# Side-chain substitutions in a minibinder for GreAB

The target is the transcription elongation factor GreAB from a Bacillota bacterium.

Target sequence: MGRGPKNMGKYVLSEPIYENLLQQLVSIEEQKEQQINNFLCTSPRERDECIQILKKYLNCLDQILRTAERNNTAQDEMPFVTVDSYVQLYDYETATIDEFRVISPFNEQVEFNDISFLSPLGKELLMKKVDEEVIVKAPGGTFRYRIESIRM

Starting binder: SEEEEEGEDEEEERELREELKRRAELAEIYEIMEEIEELAEKYKDSEDPKDQKIYRQLMKFIRIIAVSDNLKVAEKLLKKARDLVKEHKEKKEE

Folding the sequences together gives this model.
């Protein structure tokens, strides 16, 4: 995840994207205590990891929203991977593109291409940008992807 | 004290049970990956393009399971894999 507020740089965001990020920040802040409490009953290790990831993510969102310039251009692509965004990944081993939705680990309903930000892949994707490569170590070996597109 | 000793034993036993439950969940994910791999082996060396498409789809499911580390995702993909193979077999018999 990012290096700190000074290293985030400034973003130029369309109004729909700005609204989406703001709504995420508000929604996650309102729900985090209840969601974290639900984790206390299942996995202390995952709970602590989730808290750390959420803290960094929310701090990054807050910094971006406070410093971003807003414009009225039509922009369909998200500037970075967010919770609930859809990410197209080029898989270097298979030479194919797969789409995943990055989700909160608190989602009760999961589709086959959902990946939580606690998963091996989701941890590497959160806050990354188009054209960045990610390397994932998981059961079965090392997986290498390039982010091709990010959308709401 | 007997209660203090039982309290420490209960805490240690609870931590062990939670660790075993987590390892069992991971083992279930691994078993699902192995089952899909077994389904895929039937098509691995086939020169039939339709079989090769099935093979690649099944191997893709395995890759998704590995990087998602989620039993519910794995279970959904196992069901899709079984359905895919069943439908494929029915088409070849026509």
């Amino acid at each position: 995840m990012g290096r700190g507020p000074k290293n985030m740089g400034k973003y130029v965001l369309s109004e729909p994207i700005y609204e989406n990020l703001l709504q995420q920040l508000v929604s996650i802040e309102e729900q985090k205590e209840q969601q974290i409490n639900n984790f206390l009953c299942t996995s202390p290790r995952e709970r602590d990891e989730c808290i750390q990831i959420l803290k960094k993510y929310l701090n990054c969102l807050d910094q971006i929203l406070r410093t971003a310039e807003r414009n009225n251009t039509a922009q369909d692509e998200m500037p970075f991977v967010t919770v609930d965004s859809y990410v197209q990944l080029y898989d270097y081993e298979t030479a194919t593109i797969d789409e995943f939705r990055v989700i909160s680990p608190f989602n009760e309903q999961v589709e086959f291409n959902d990946i939580s930000f606690l998963s091996p892949l989701g941890k590497e994707l959160l806050m990354k940008k188009v054209d960045e490569e990610v390397i994932v170590k998981a059961p079965g070996g090392t997986f290498r992807y390039r982010i091709e597109s990010i959308r709401m | 004290s007997e209660e203090e000793e039982e309290g420490e034993d209960e805490e240690e036993e609870r931590e062990l049970r939670e660790e075993l439950k987590r390892r069992a969940e991971l083992a279930e994910i691994y078993e699902i990956m192995e089952e899909i791999e077994e389904l895929a082996e039937k098509y691995k060396d086939s020169e039939d393009p339709k079989d090769q498409k099935i093979y690649r789809q099944l191997m893709k499911f395995i890759r998704i399971i590995a990087v998602s580390d989620n039993l519910k995702v794995a279970e959904k993909l196992l069901k899709k894999a079984r359905d895919l193979v069943k439908e494929h077999k029915e088409k070849k018999e026509e």

All structures and binding outcomes here are computed predictions, not experimental measurements.

## Step 1: K60P + R63M

In binder helix 2, Lys60 forms a salt bridge with target Asp98, while Arg63 pairs with Asp91 and Glu93 and lies against Phe143. The substitutions bring a large predicted loss, with no reliable binding pose. Both remove positive charge facing acidic residues, and proline may also distort the helix.

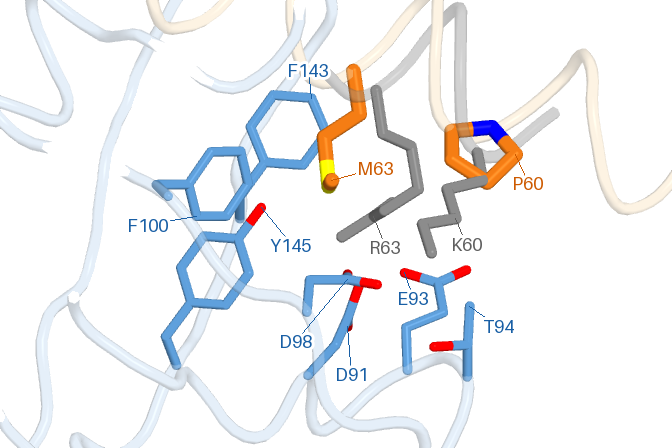
R63M and K60P near target Asp91, Glu93 and Asp98, with old side chains gray, new ones orange and target residues blue. Dashes in these pictures mark polar contacts in a single prediction; the description keeps to bonds found in a majority of the models.

## Step 2: A66F + S68A

Also in helix 2, Ala66 contacts target Phe143, and Ser68 grazes Asp114, Ile115, Ser119 and Pro120. This pair scores above the start and becomes the working design. Phe66 reaches target Pro139 and Gly140 as well as Phe143, while Ala68 stays peripheral. Broader nonpolar coverage plausibly outweighs the loss of binder Tyr30's contact with Pro139 and Arg63's bridge to Glu93, though neither substitution is tested alone.

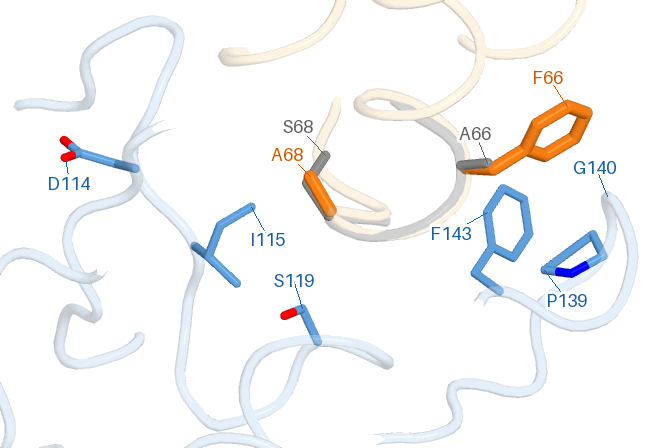
A66F and S68A with target Ile115, Pro139, Gly140 and Phe143.

## Step 3: K72I + V73Q

In binder helix 3, Lys72 hydrogen-bonds to the backbone of target Glu108 and touches Val110; Val73 rests on Phe112. The changes are expected to hurt badly, and no dependable pose emerges. Isoleucine cannot make that hydrogen bond, and polar glutamine may suit the aromatic ring poorly.

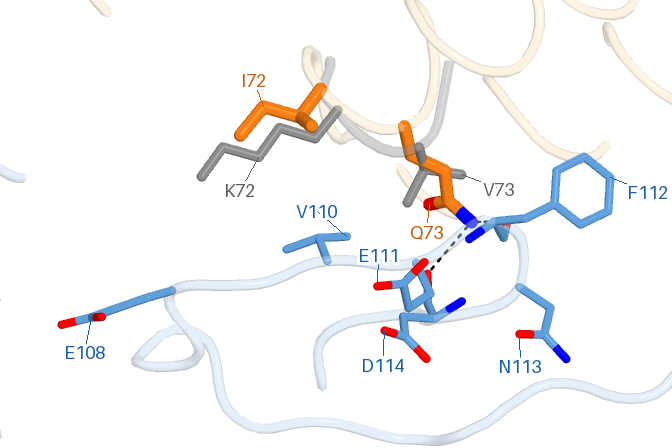
V73Q and K72I beside target Glu108, Val110 and Phe112.

## Step 4: F66Y + V67I

Binder Phe66 covers target Pro139, Gly140 and Phe143. Val67 makes a backbone hydrogen bond with target Leu121 and nestles against Leu121, Val136 and Phe143. The variant scores far below the working design, and its placement is uncertain. An added hydroxyl or methyl group may be too much for a close fit.

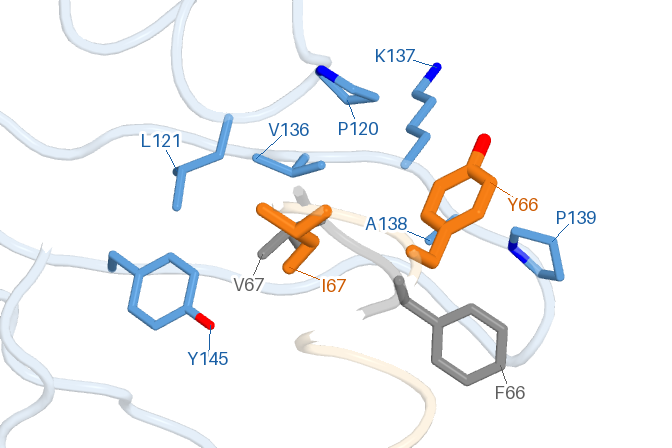
V67I and F66Y near target Leu121, Val136 and Pro139.

## Step 5: L77Y + K80Q

Leu77 and Lys80, in binder helix 3, both lean on target Phe112. Replacing them gives a large predicted loss. Tyr77 keeps the contact, but Gln80 only brushes the ring and binder Val73 leaves it. Despite new contacts elsewhere, poorer coverage of Phe112 is a likely cost.

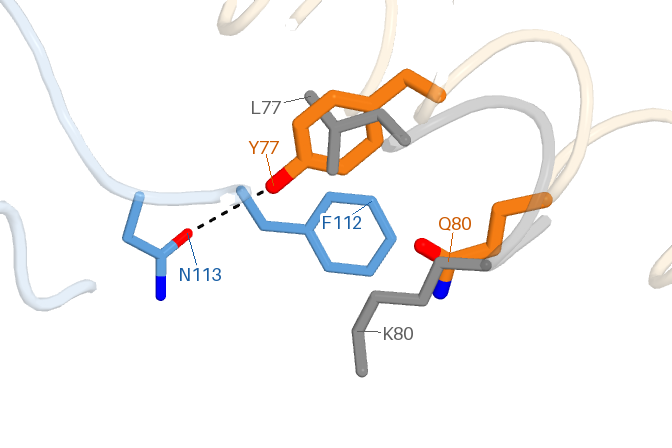
L77Y and K80Q beside target Phe112 and Asn113.

## Step 6: R63Q + V67I

Binder Arg63 bridges to target Asp91 and touches Glu93 and Phe143, while Val67 sits against Leu121, Val136 and Phe143. The predicted loss is large, leaving no trustworthy pose. Neutral glutamine cannot form the salt bridge, and isoleucine may again crowd its site.

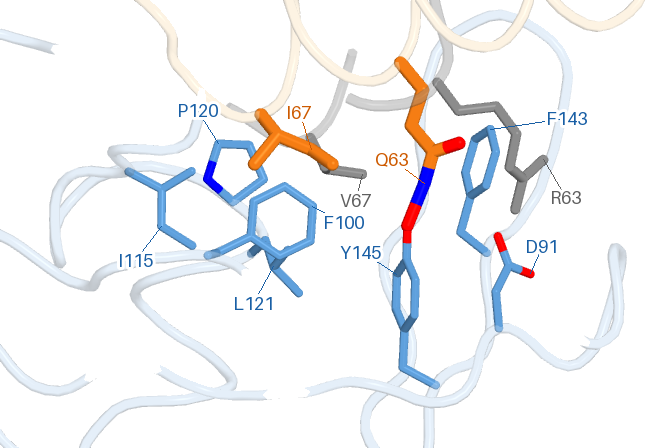
V67I and R63Q with target Asp91, Leu121 and Phe143.

## Step 7: F66M + A68V

Binder Phe66 spans target Pro139, Gly140 and Phe143; Ala68 skims Ile115, Ser119 and Pro120. Together these substitutions are expected to hurt considerably. Met66 misses Pro139, Val68 presses on Ile115, and binder Lys72 loses its hydrogen bond. Either losing the flat ring or adding a branched side chain could be responsible.

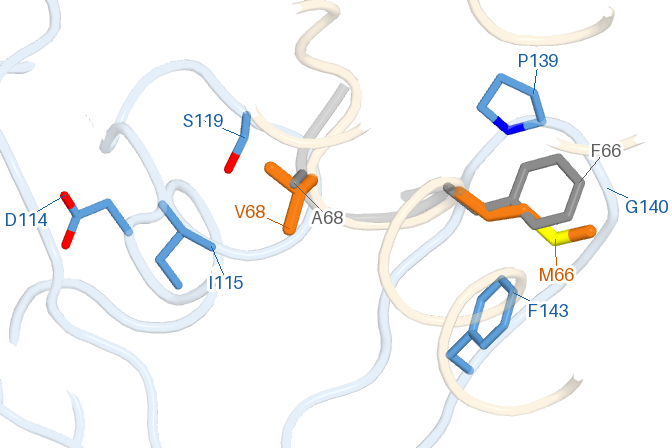
F66M and A68V near target Ile115, Pro139 and Phe143.

## Step 8: V67W + K72R

Binder Val67 fits against target Leu121, Val136 and Phe143, and Lys72 reaches Glu108 and Val110. The result scores far below the working design, without a convincing pose. Arginine preserves the charge, so the likelier problem is bulky tryptophan in a space that fits valine.

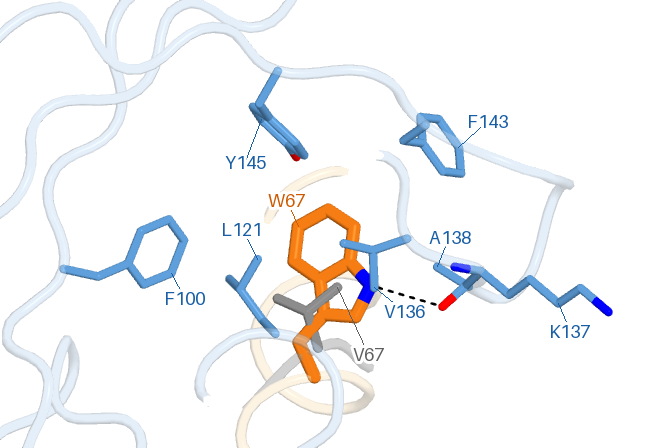
V67W among target Leu121, Val136 and Phe143.

## Step 9: I64V + A68K

In binder helix 2, Ile64 contacts target Phe100, and Ala68 lies close to Ile115, Ser119 and Pro120. A large predicted loss follows, with no clear docking position. Valine shortens the reach toward Phe100, while lysine may find too little room.

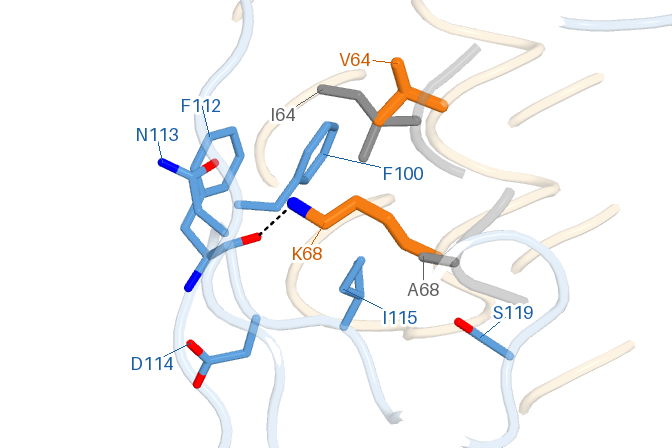
A68K and I64V near target Phe100, Ile115 and Ser119.

## Step 10: E18D + A68K

Glu18, in binder helix 1, lightly touches the target from Leu40 to Pro44; Ala68 just meets Ile115, Ser119 and Pro120. This combination is expected to hurt severely and yields no reliable pose. Shortening a peripheral acid is a mild change, so suspicion falls on Lys68.

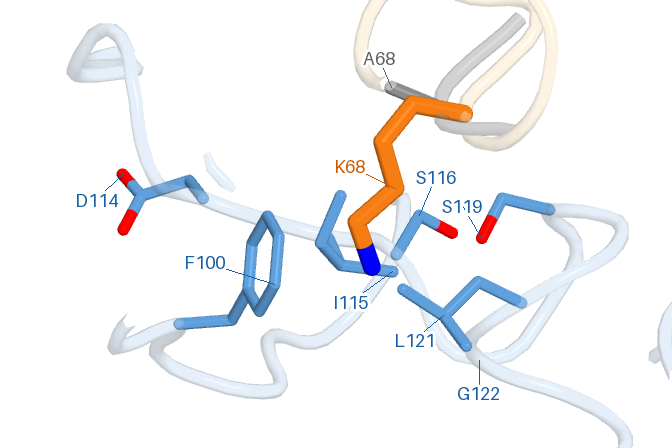
A68K, overlaid on the earlier design's pose, near target Ile115, Ser119 and Leu121.

## Step 11: F66Y + A68K

Binder Phe66 lies over target Pro139, Gly140 and Phe143, with Ala68 at the edge of Ile115. The pair scores far below the working design, and its pose is unresolved. Each substitution has appeared in another large loss, so their effects cannot be separated.

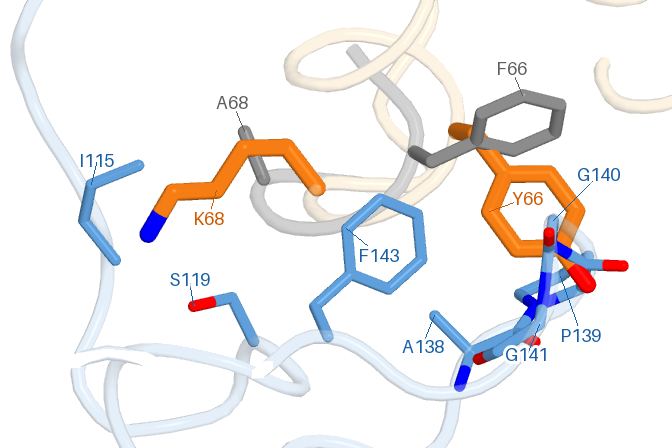
A68K and F66Y, overlaid on the earlier design's pose, with target Ile115, Pro139 and Phe143.

## Step 12: V67E + L77F

Binder Val67 adjoins target Leu121, Val136 and Phe143, while Leu77 meets Phe112. The outcome is a large predicted loss with no credible pose. Burying glutamate among nonpolar residues is probably costly, although the larger Phe77 may contribute.

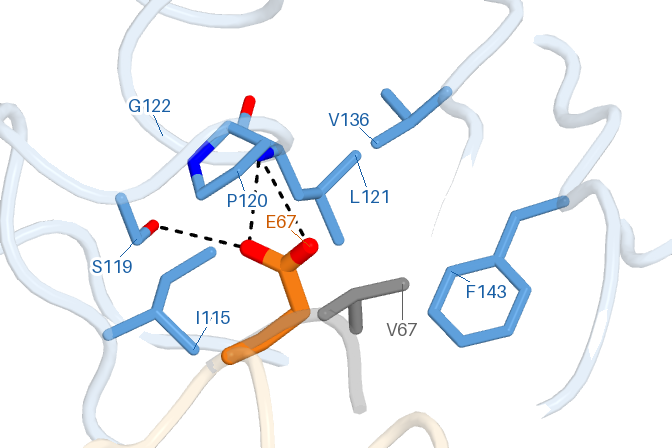
V67E among target Leu121, Val136 and Phe143.

## Step 13: K76Y + L77I

In binder helix 3, Lys76 runs along target Val110, Glu111 and Phe112, and Leu77 shares Phe112. These changes are expected to hurt greatly, and the binder finds no settled position. Tyrosine may follow this loop less well than flexible lysine, and it removes a positive charge near Glu111.

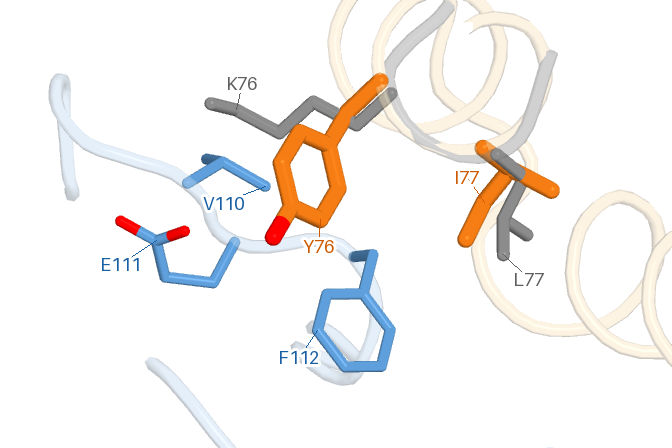
K76Y and L77I, overlaid on the earlier design's pose, beside target Val110, Glu111 and Phe112.

## Step 14: A68S + L77I

Binder Ala68 grazes target Ile115, Ser119 and Pro120; Leu77 rests on Phe112. The variant scores level with the working design, which stays in place. Ser68 and Ile77 keep those contacts. Their apparent tolerance points toward Phe66 as the source of step 2's gain, and Tyr76 as the source of step 13's loss.

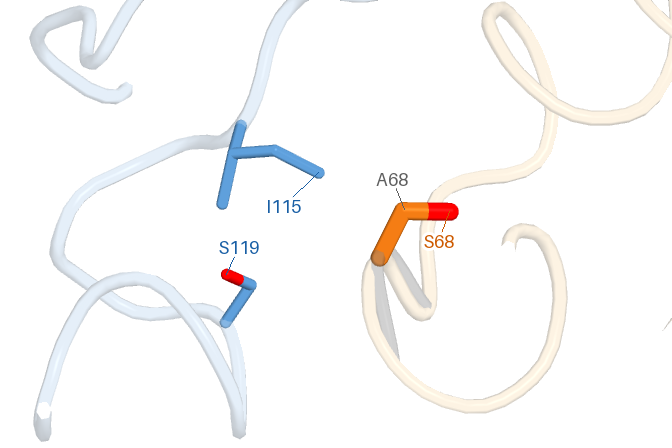
A68S beside target Ile115 and Ser119.

## Step 15: E18D + K72R

Binder Glu18 brushes the target around Thr42, while Lys72 bonds to the Glu108 backbone and touches Val110. Essentially no change is predicted, and neither substitution is kept. Asp18 still grazes Thr42; Arg72 retains Val110 but not the hydrogen bond, which therefore seems dispensable. This supports attributing the losses in steps 8 and 10 to Trp67 and Lys68.

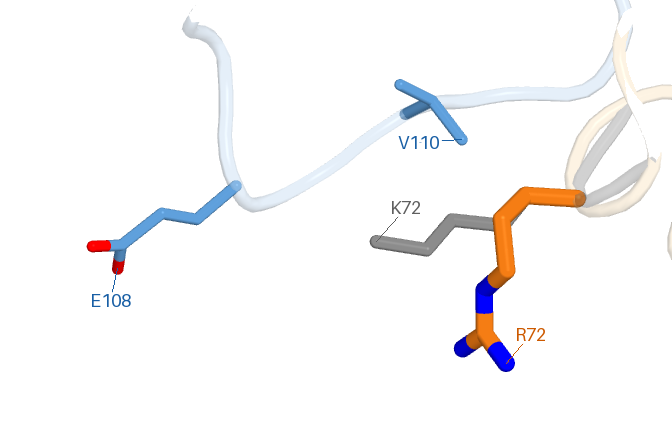
K72R near target Glu108 and Val110.

## Step 16: I64F + K76R

Binder Ile64 touches target Phe100, and Lys76 lines Val110, Glu111 and Phe112. The predicted loss is large. Phe64 adds target Asn113 and Ile115, and Arg76 hydrogen-bonds to the Val110 backbone, but both Arg76 and binder Val73 lose Phe112. The bulkier side chains may push helix 3 off that ring.

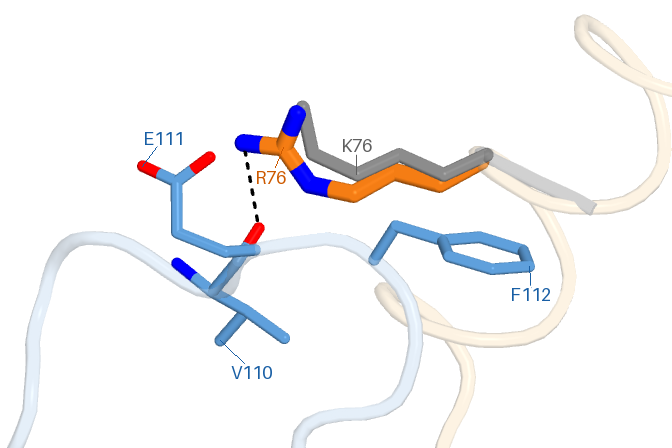
K76R alongside target Val110, Glu111 and Phe112.

## Step 17: L20M + I64M

Leu20, in binder helix 1, has no consistent target contact, and Ile64 meets target Phe100. The pair brings a predicted gain and becomes the working design. Met64 keeps Phe100 and extends to Phe112 and Asn113, perhaps because its unbranched chain can bend between them. Met20 makes no lasting contact, so Met64 is the likelier contributor, though it is not tested alone.

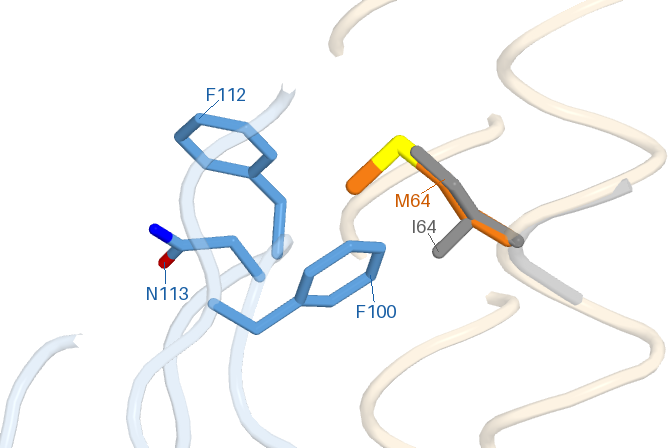
I64M with target Phe100, Phe112 and Asn113.

## Step 18: R63I + K80R

Binder Arg63 pairs with target Asp91 and touches Glu93 and Phe143; Lys80 lies on Phe112. This variant scores far below the working design. Arg80 keeps its contact, but Ile63 retains only Phe143, and binder Val67 slips off that ring. The missing salt bridge is a likely cause, consistent with steps 1 and 6.

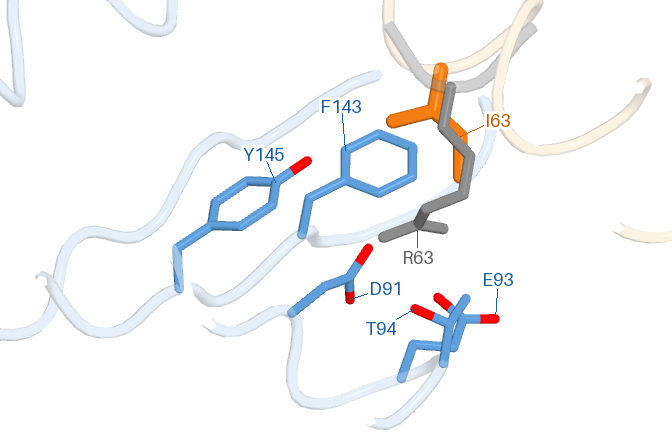
R63I near target Asp91, Glu93 and Phe143.

## The final design and what the target favors

The best design overall comes from step 17. It carries L20M + I64M + A66F + S68A, scores above the start and has a confidently predicted interface.

Final binder: SEEEEEGEDEEEERELREEMKRRAELAEIYEIMEEIEELAEKYKDSEDPKDQKIYRQLMKFIRMIFVADNLKVAEKLLKKARDLVKEHKEKKEE

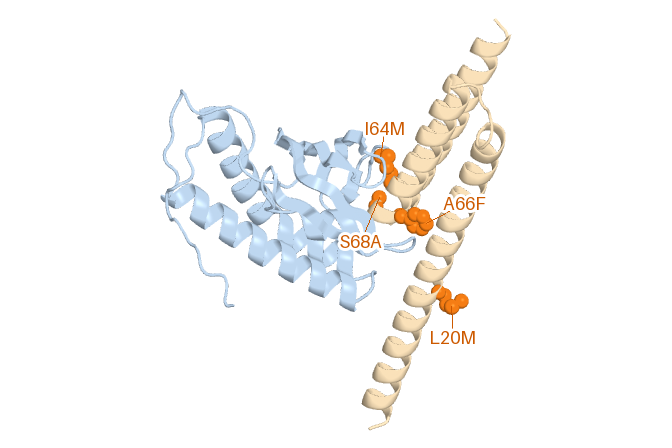
The final complex, with the target pale blue, the binder pale orange and side chains changed from the start as orange spheres.

Since substitutions come in pairs, preferences at single positions are inferences. In binder helix 2, the predictions favor Lys60 and Arg63 opposite target Asp98 and Asp91, flexible Met64 reaching Phe100 and Phe112, and Phe66 covering Pro139, Gly140 and Phe143. Position 67 appears to need compact valine against target Leu121, and position 68 a small alanine or serine.

In helix 3, they favor surrounding target Phe112 with Val73, leucine or isoleucine at 77, and the long chains of Lys76 and Lys80. Binder positions 18 and 72 seem to accept conservative changes.

The predictions argue against removing the positive charges in helix 2, enlarging or charging positions 67 and 68, and trading coverage of target Phe112 for contacts elsewhere.